Engineer: The target is argininosuccinate lyase from Alphaproteobacteria: MKTFLTAASAAALLAFQAPAHAEDLEFLLVNDSSADLVEFNVSPASSDDWEGNLMEGGYLAPGYEIGVLIADGATTCVYDIRGSFADGSEAEDYGLDLCDLGEYTFTD

The starting minibinder, our first template, is: QKLDSENRYLYLKKDENGKFIAALISPPPVEEAIKEAKKLIEKGRAVMVYGFDENGNYVSYPPSDDIDEVIKIIEEADKKGLNILIARKKQ

The two are predicted to dock like this:
Amino acid sequence: MKTFLTAASAAALLAFQAPAHAEDLEFLLVNDSSADLVEFNVSPASSDDWEGNLMEGGYLAPGYEIGVLIADGATTCVYDIRGSFADGSEAEDYGLDLCDLGEYTFTD
Amino acid sequence: QKLDSENRYLYLKKDENGKFIAALISPPPVEEAIKEAKKLIEKGRAVMVYGFDENGNYVSYPPSDDIDEVIKIIEEADKKGLNILIARKKQ
């Protein structure tokens, strides 16, 4: 099972105003594992469902990073994160405070 | 928590059925996406190009450090009506 890490921001994120007016949350998603990230899910911790797959139709290669903006209209800071990888491994992290996070990293 | 460019996000948003989908808020002009990719590659950072449409469908393209190849990929995605997002190799 791949280990996931949370880290202090290594990059600055720009937030854009959305009509919903809840705090938009920004972080850098890093695949620092040895396998392609082929599924990526983020959901409010209050939700029992993983919602949509943000990698549907694509992947994030090992050693690559991409910005993520959550503008779902929620007022919560607390989310759950899941990743699934081409080697069949999965990683889940629950109860993450995304208001304080600048970066989320998947590692082996 | 600020990035240099509004065009660097997978945007998590809910569709009319409440399902989270990826999208871009204010996608860049093709010229700016090409400029960003060139800048990254000139600094030794390979890139991955992603194309998104307004329905949350997307495609990712293989990593590349070849400026001409990346420009072709970006232009082809733009011809298909896809918005462009660039992932980059970790430093």
């Amino acid at each position: 099972m791949k280990t996931f890490l949370t880290a202090a921001s290594a990059a600055a994120l720009l937030a854009f105003q959305a009509p919903a007016h809840a705090e938009d949350l920004e972080f850098l998603l890093v695949n620092d594992s040895s396998a392609d990230l082929v599924e990526f899910n983020v959901s409010p911790a209050s939700s029992d469902d993983w919602e949509g797959n943000l990698m549907e139709g694509g992947y994030l290669a090992p050693g690559y990073e991409i910005g993520v903006l959550i503008a779902d209209g929620a007022t919560t800071c607390v989310y759950d994160i899941r990743g699934s990888f081409a080697d069949g491994s999965e990683a889940e992290d629950y109860g993450l405070d995304l208001c304080d996070l600048g970066e989320y990293t998947f590692t082996d | 928590q600020k990035l240099d460019s509004e065009n660097r996000y997978l945007y998590l948003k809910k569709d009319e059925n409440g399902k989270f989908i990826a999208a871009l808020i204010s996608p860049p002009p093709v010229e700016e996406a090409i400029k960003e990719a060139k800048k990254l590659i000139e600094k030794g950072r390979a890139v991955m190009v992603y194309g998104f449409d307004e329905n949350g469908n997307y495609v990712s393209y293989p990593p590349s450090d070849d400026i001409d190849e990346v420009i072709k990929i970006i232009e082809e995605a733009d011809k298909k009506g896809l918005n462009i997002l660039i992932a980059r190799k970790k430093q």

Where do they meet?

Analyst: Binder residues 8 to 12 pair backbones with the target's Gly67 to Ala71. Binder Met48 and Tyr50 cover the patch around target Tyr59, while binder Arg88 and Lys90 form salt bridges with target Glu65 and Asp32. All structures and binding changes here are computed, not measured.

Engineer: The first step puts glutamine in place of binder Lys2 and Arg88, leucine in place of Ser5 and aspartate in place of Phe20, which rests on target Glu51 and Asp72. What happens to affinity?

Analyst: Predicted affinity falls. Binder Leu5 reaches target Leu69, but Gln88 loses the salt bridge and Asp20 makes little contact. Added negative charge probably suits this acidic site poorly.

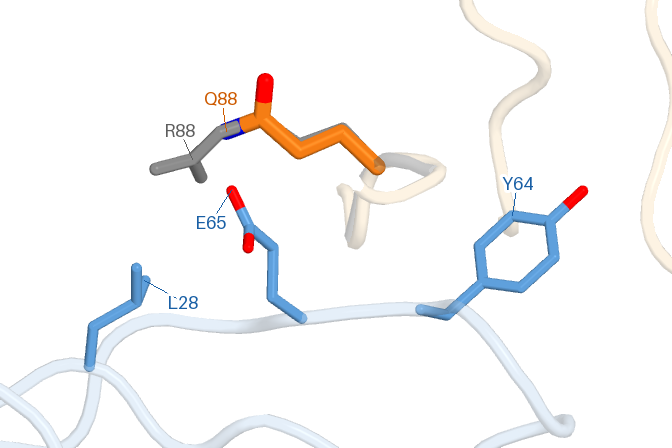
Glutamine in place of Arg88 near target Glu65, with the old side chain gray, the new orange and target residues blue. Dashes in these pictures mark polar contacts in a single prediction; only those that persist from model to model count as bonds in the text.

Engineer: Take histidine in place of Phe20 and Lys90, and tryptophan in place of Val47, which grazes target Tyr64. Does that at least match the template?

Analyst: No, it is predicted to fall far short. The histidines hydrogen-bond to target Glu51 and Glu65, perhaps poor compensation for the lost bridge to Asp32.

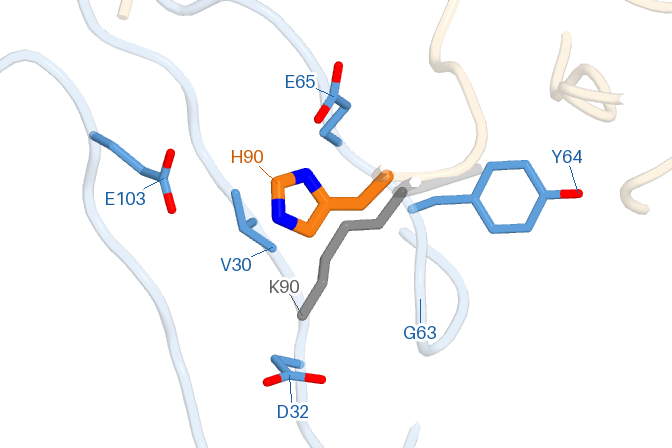
Histidine in place of Lys90, near target Val30, Asp32 and Glu65.

Engineer: Consider serine in place of Glu6, phenylalanine in place of Tyr9, asparagine in place of Phe20 and valine in place of Met48. Tyr9 hydrogen-bonds to target Glu26. Is my colleague right to expect weaker binding?

Analyst: Yes, far weaker in prediction, with no reliable pose. Losing the hydroxyl and shrinking two packing side chains could each contribute.

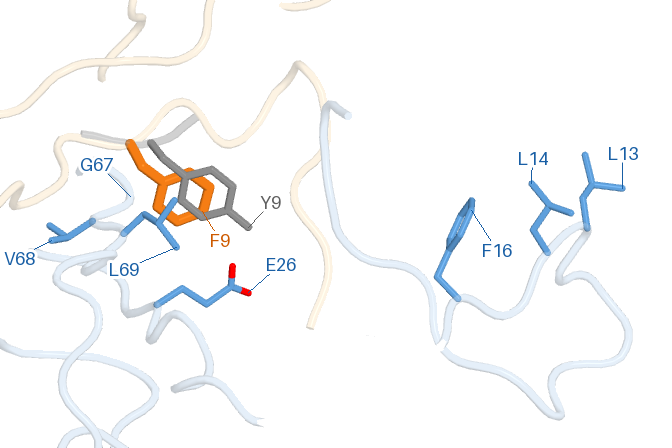
Phenylalanine in place of Tyr9, near target Glu26 and Leu69.

Engineer: Next come tryptophan in place of Ser5, leucine in place of Glu6, lysine in place of Gly18 and tyrosine in place of Val47, all with little or no target contact. Should binding stay intact?

Analyst: Expect it to worsen greatly. Binder Lys18 bridges to target Glu51 and binder Leu6 meets target Leu69, but the pose shifts and Tyr9 loses target Glu26, which may outweigh those gains.

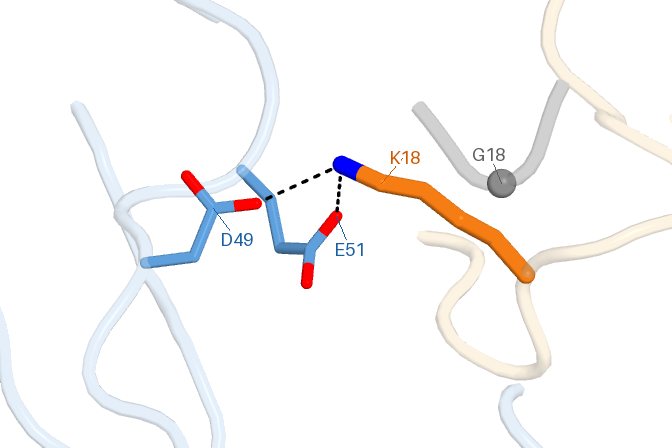
Lysine in place of Gly18, near target Asp49 and Glu51.

Engineer: Is the binder poorer with asparagine in place of Ser5, phenylalanine in place of Leu10 and alanine in place of Pro62? Leu10 touches target Ile66; Pro62 skims target Tyr59.

Analyst: No, it is modelled as equivalent. Phe10 keeps the backbone pairing and adds target Met55, suggesting room for a larger hydrophobic group.

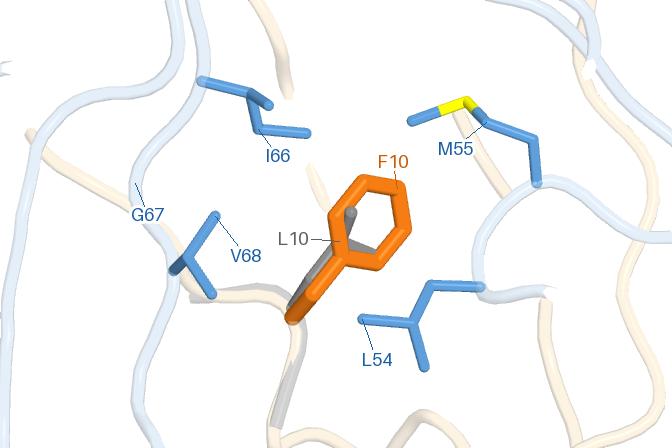
Phenylalanine in place of Leu10, near target Met55 and Ile66.

Engineer: What does affinity do with isoleucine in place of Leu3, arginine in place of Met48, and tyrosine in place of Pro63 and Lys89? Those last three lie against target Tyr64.

Analyst: Computed affinity drops sharply, and no dependable pose emerges. One possibility is that arginine's charge fits badly where methionine nestles among largely nonpolar groups.

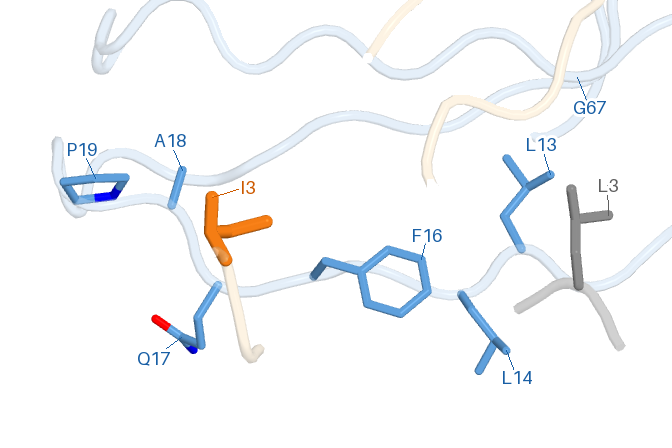
Isoleucine in place of Leu3, overlaid on the template's pose near target Phe16 and Gly67.

Engineer: Take serine in place of Lys2, tyrosine in place of Glu6 and glutamine in place of Arg8, whose backbone bonds to target Gly67. Does this meet the template's standard?

Analyst: Yes, it is a predicted match. None of the new residues holds a steady contact, so these side chains seem dispensable here.

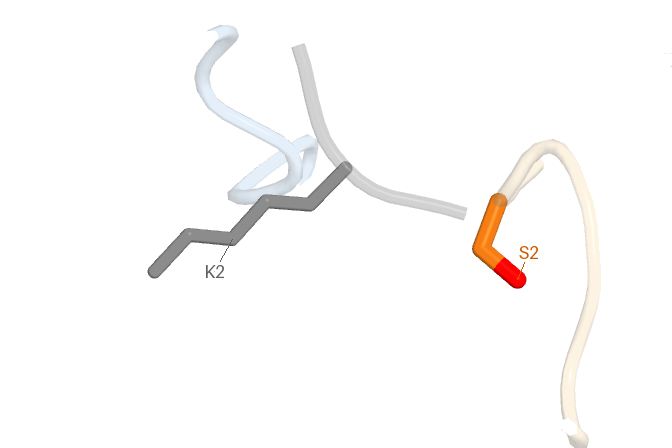
Serine in place of Lys2, with the old binder overlaid on the new pose.

Engineer: My colleague expects weaker binding from lysine in place of Leu10, isoleucine in place of Tyr11, phenylalanine in place of Leu85 and valine in place of Arg88. Both leucines touch target Ile66, and Tyr11 touches target Leu69 and Ala71. Do you agree?

Analyst: Yes, predicted binding is much weaker, and the pose is uncertain. Burying lysine and removing Arg88's salt bridge are plausible costs.

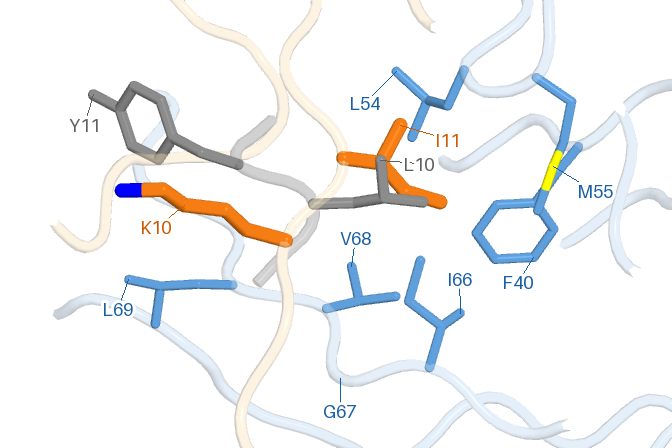
Lysine in place of Leu10 and isoleucine in place of Tyr11, near target Ile66 and Leu69.

Engineer: Should binding change with tyrosine in place of Glu6, isoleucine in place of Leu12 and leucine in place of Phe20? Leu12 sits against target Val42, Leu54 and Ile70.

Analyst: Expect it to stay about level. Ile12 adds target Val68 and Leu20 adds target Val42, while some packing elsewhere disappears. Both positions apparently accept similar hydrophobic residues.

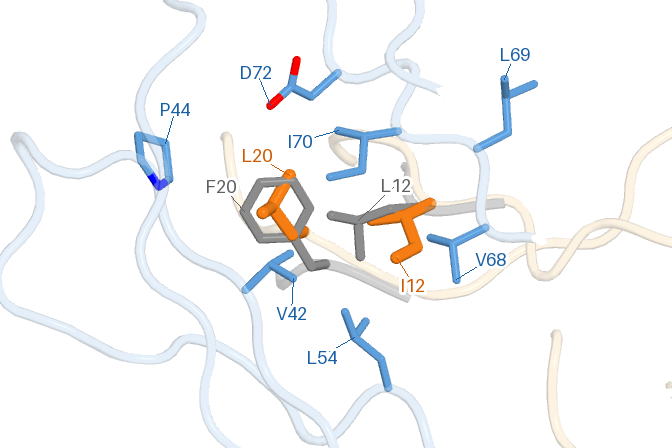
Isoleucine in place of Leu12 and leucine in place of Phe20, near target Val42, Leu54 and Val68.

Engineer: Is the binder poorer with isoleucine in place of Lys2, tryptophan in place of Glu6, threonine in place of Arg8 and asparagine in place of Arg88, the partner of target Glu65?

Analyst: Yes, far poorer as modelled. Ile2 finds target Leu28, but Asn88 keeps only its backbone bond, and binder Lys90 trades its bridge to target Asp32 for Glu103. Disturbing those charge pairs may be responsible.

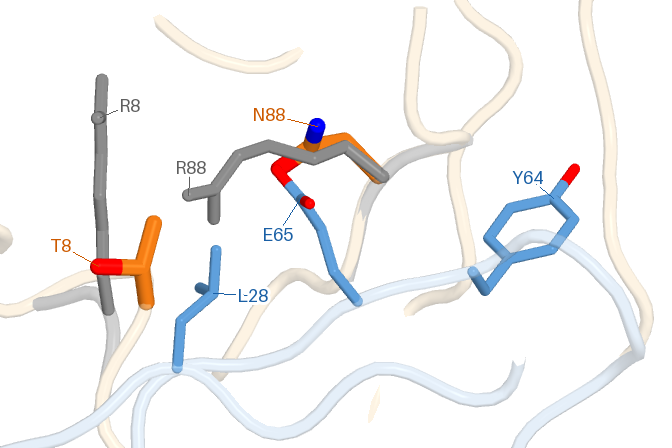
Asparagine in place of Arg88 and threonine in place of Arg8, with target Leu28 and Glu65.

Engineer: What happens to affinity with tyrosine in place of Leu3, methionine in place of Leu12 and proline in place of Phe20? The latter two touch target Leu54 and Glu51 respectively.

Analyst: Predicted affinity hardly moves. Met12 and Pro20 retain those contacts, although position 12 loses its backbone bonds. The contacts don't explain that tolerance.

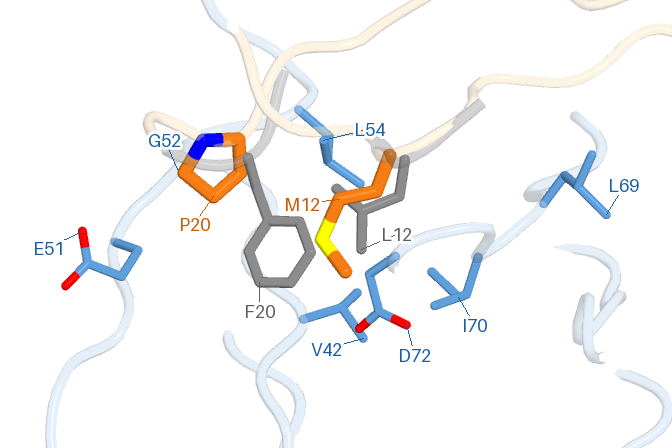
Methionine in place of Leu12 and proline in place of Phe20, near target Glu51, Leu54 and Ile70.

Engineer: Take serine in place of Gly18, alanine in place of Val47 and tyrosine in place of Ala22, which brushes target Leu54. Is that as good as the template?

Analyst: No, it falls short in prediction. Tyr22 has no lasting target contact, and the other two only graze the surface. The cause is unclear.

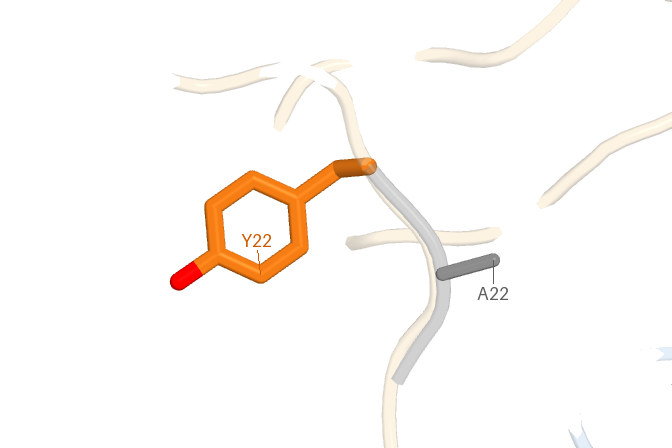
Tyrosine in place of Ala22, with the old binder overlaid on the new pose.

Engineer: Consider isoleucine in place of Leu12, arginine in place of Lys13 and methionine in place of Tyr58. Tyr58 hydrogen-bonds to target Leu54 and touches its neighbors Met55 and Glu56. Is my colleague right to expect weaker binding?

Analyst: No, predicted binding is stronger, and this becomes the template. Ile12 exchanges target Val42 for Val68, Arg13 grazes target Ala71, and Met58 leans on target Met55. Ile12 also appears in a neutral step, so Met58 may matter more, though no swap is isolated.

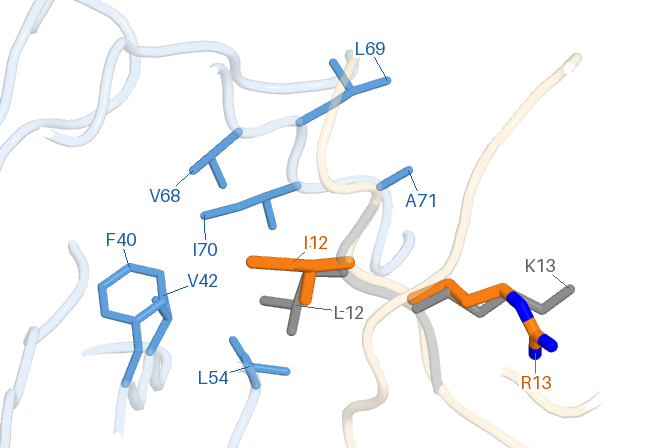
Isoleucine in place of Leu12 and arginine in place of Lys13, near target Val68, Ile70 and Ala71.

Engineer: Now put glutamate in place of Arg8, Tyr11 and Pro62, and lysine in place of Asn57. Here only Tyr11 makes firm contact, with target Leu69 and Ala71. Should binding change?

Analyst: Yes, for the better as computed, and all four swaps join the template. Glu62 hydrogen-bonds to target Tyr59 and Glu11 retains target Leu69, while Glu8 and Lys57 make only glancing contact. Binder Lys2 also gains a salt bridge to target Glu26, and Met58 a backbone bond to target Glu56. These polar links may explain the gain.

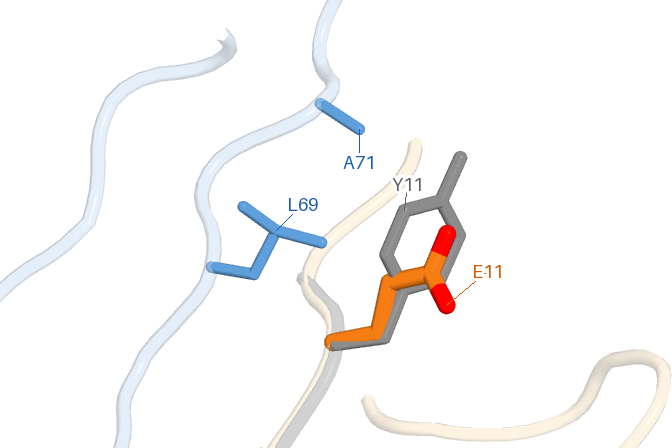
Glutamate in place of Tyr11, near target Leu69 and Ala71.

Engineer: Is the binder poorer with leucine in place of Ile12 and Arg13, and tyrosine in place of Phe20 and Met58? Phe20 now also touches target Val42 and Pro44; Met58 covers target Met55 and Gly58.

Analyst: Yes, it is predicted to be much poorer, although Tyr58 spreads over more of the target loop and Tyr20 hydrogen-bonds to target Asp72. The cost may lie elsewhere: binder Lys2 and Leu10 lose target Glu26 and Phe40 respectively.

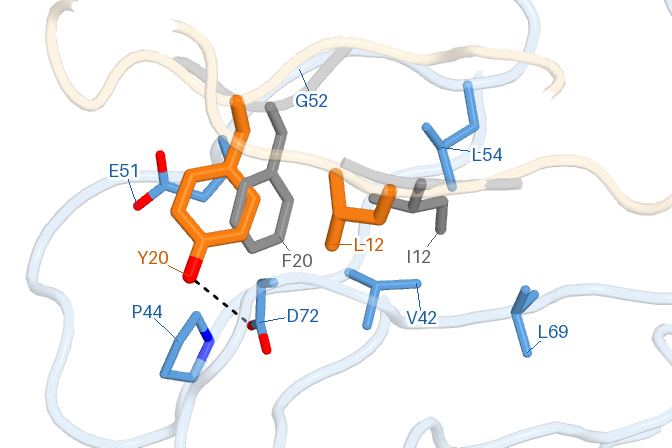
Leucine in place of Ile12 and tyrosine in place of Phe20, near target Val42, Leu54 and Asp72.

Engineer: What does affinity do with tryptophan in place of Tyr9, isoleucine in place of Lys14 and glycine in place of Glu62? They contact target Glu26, Asp72 and Tyr59 respectively.

Analyst: Modelled affinity declines. Ile14 still meets target Asp72, and Gly62's backbone bonds to target Tyr59. Trp9 keeps the packing, but target Glu26 loses both its hydrogen bond and its bridge to binder Lys2, a likely penalty.

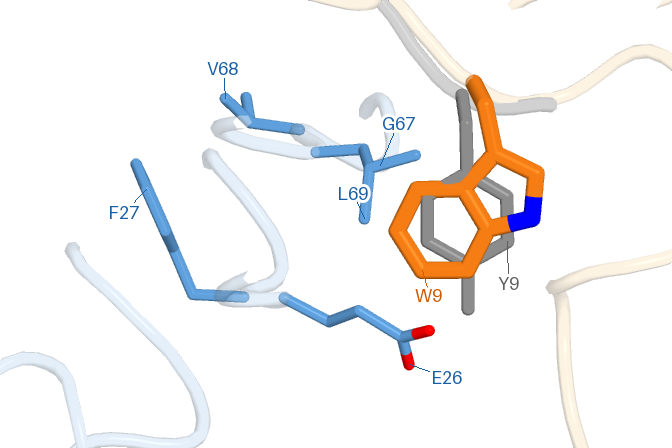
Tryptophan in place of Tyr9, near target Glu26 and Leu69.

Engineer: Which design is best overall?

Analyst: The template carrying Glu8, Glu11, Ile12, Arg13, Lys57, Met58 and Glu62, predicted to bind far better than the start: QKLDSENEYLEIRKDENGKFIAALISPPPVEEAIKEAKKLIEKGRAVMVYGFDENGKMVSYEPSDDIDEVIKIIEEADKKGLNILIARKKQ

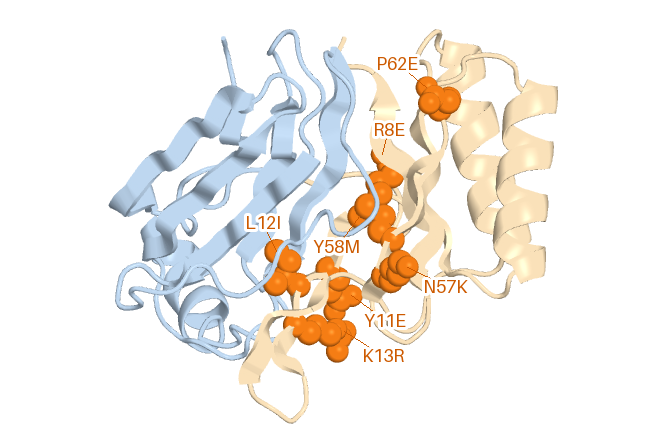
The final complex, with the target pale blue, the binder pale orange and changed side chains as orange spheres.

Engineer: So what does this target want?

Analyst: The predictions favor a binder strand paired with target Gly67 to Ala71, carrying hydrophobic side chains at positions 10 and 12. They favor Tyr9 and Lys2 facing target Glu26, a nonpolar residue at 20, and Met48, Tyr50, Met58 and Glu62 around the target's Met55 to Tyr64 stretch. Binder Arg88 and Lys90 supply positive charge for target Glu65 and Asp32.

They disfavor variants with charge at binder positions 10 or 48, polar residues at 20, or replacements for Tyr9, Arg88 or Lys90. Every step combines several swaps, so each of these preferences remains an inference.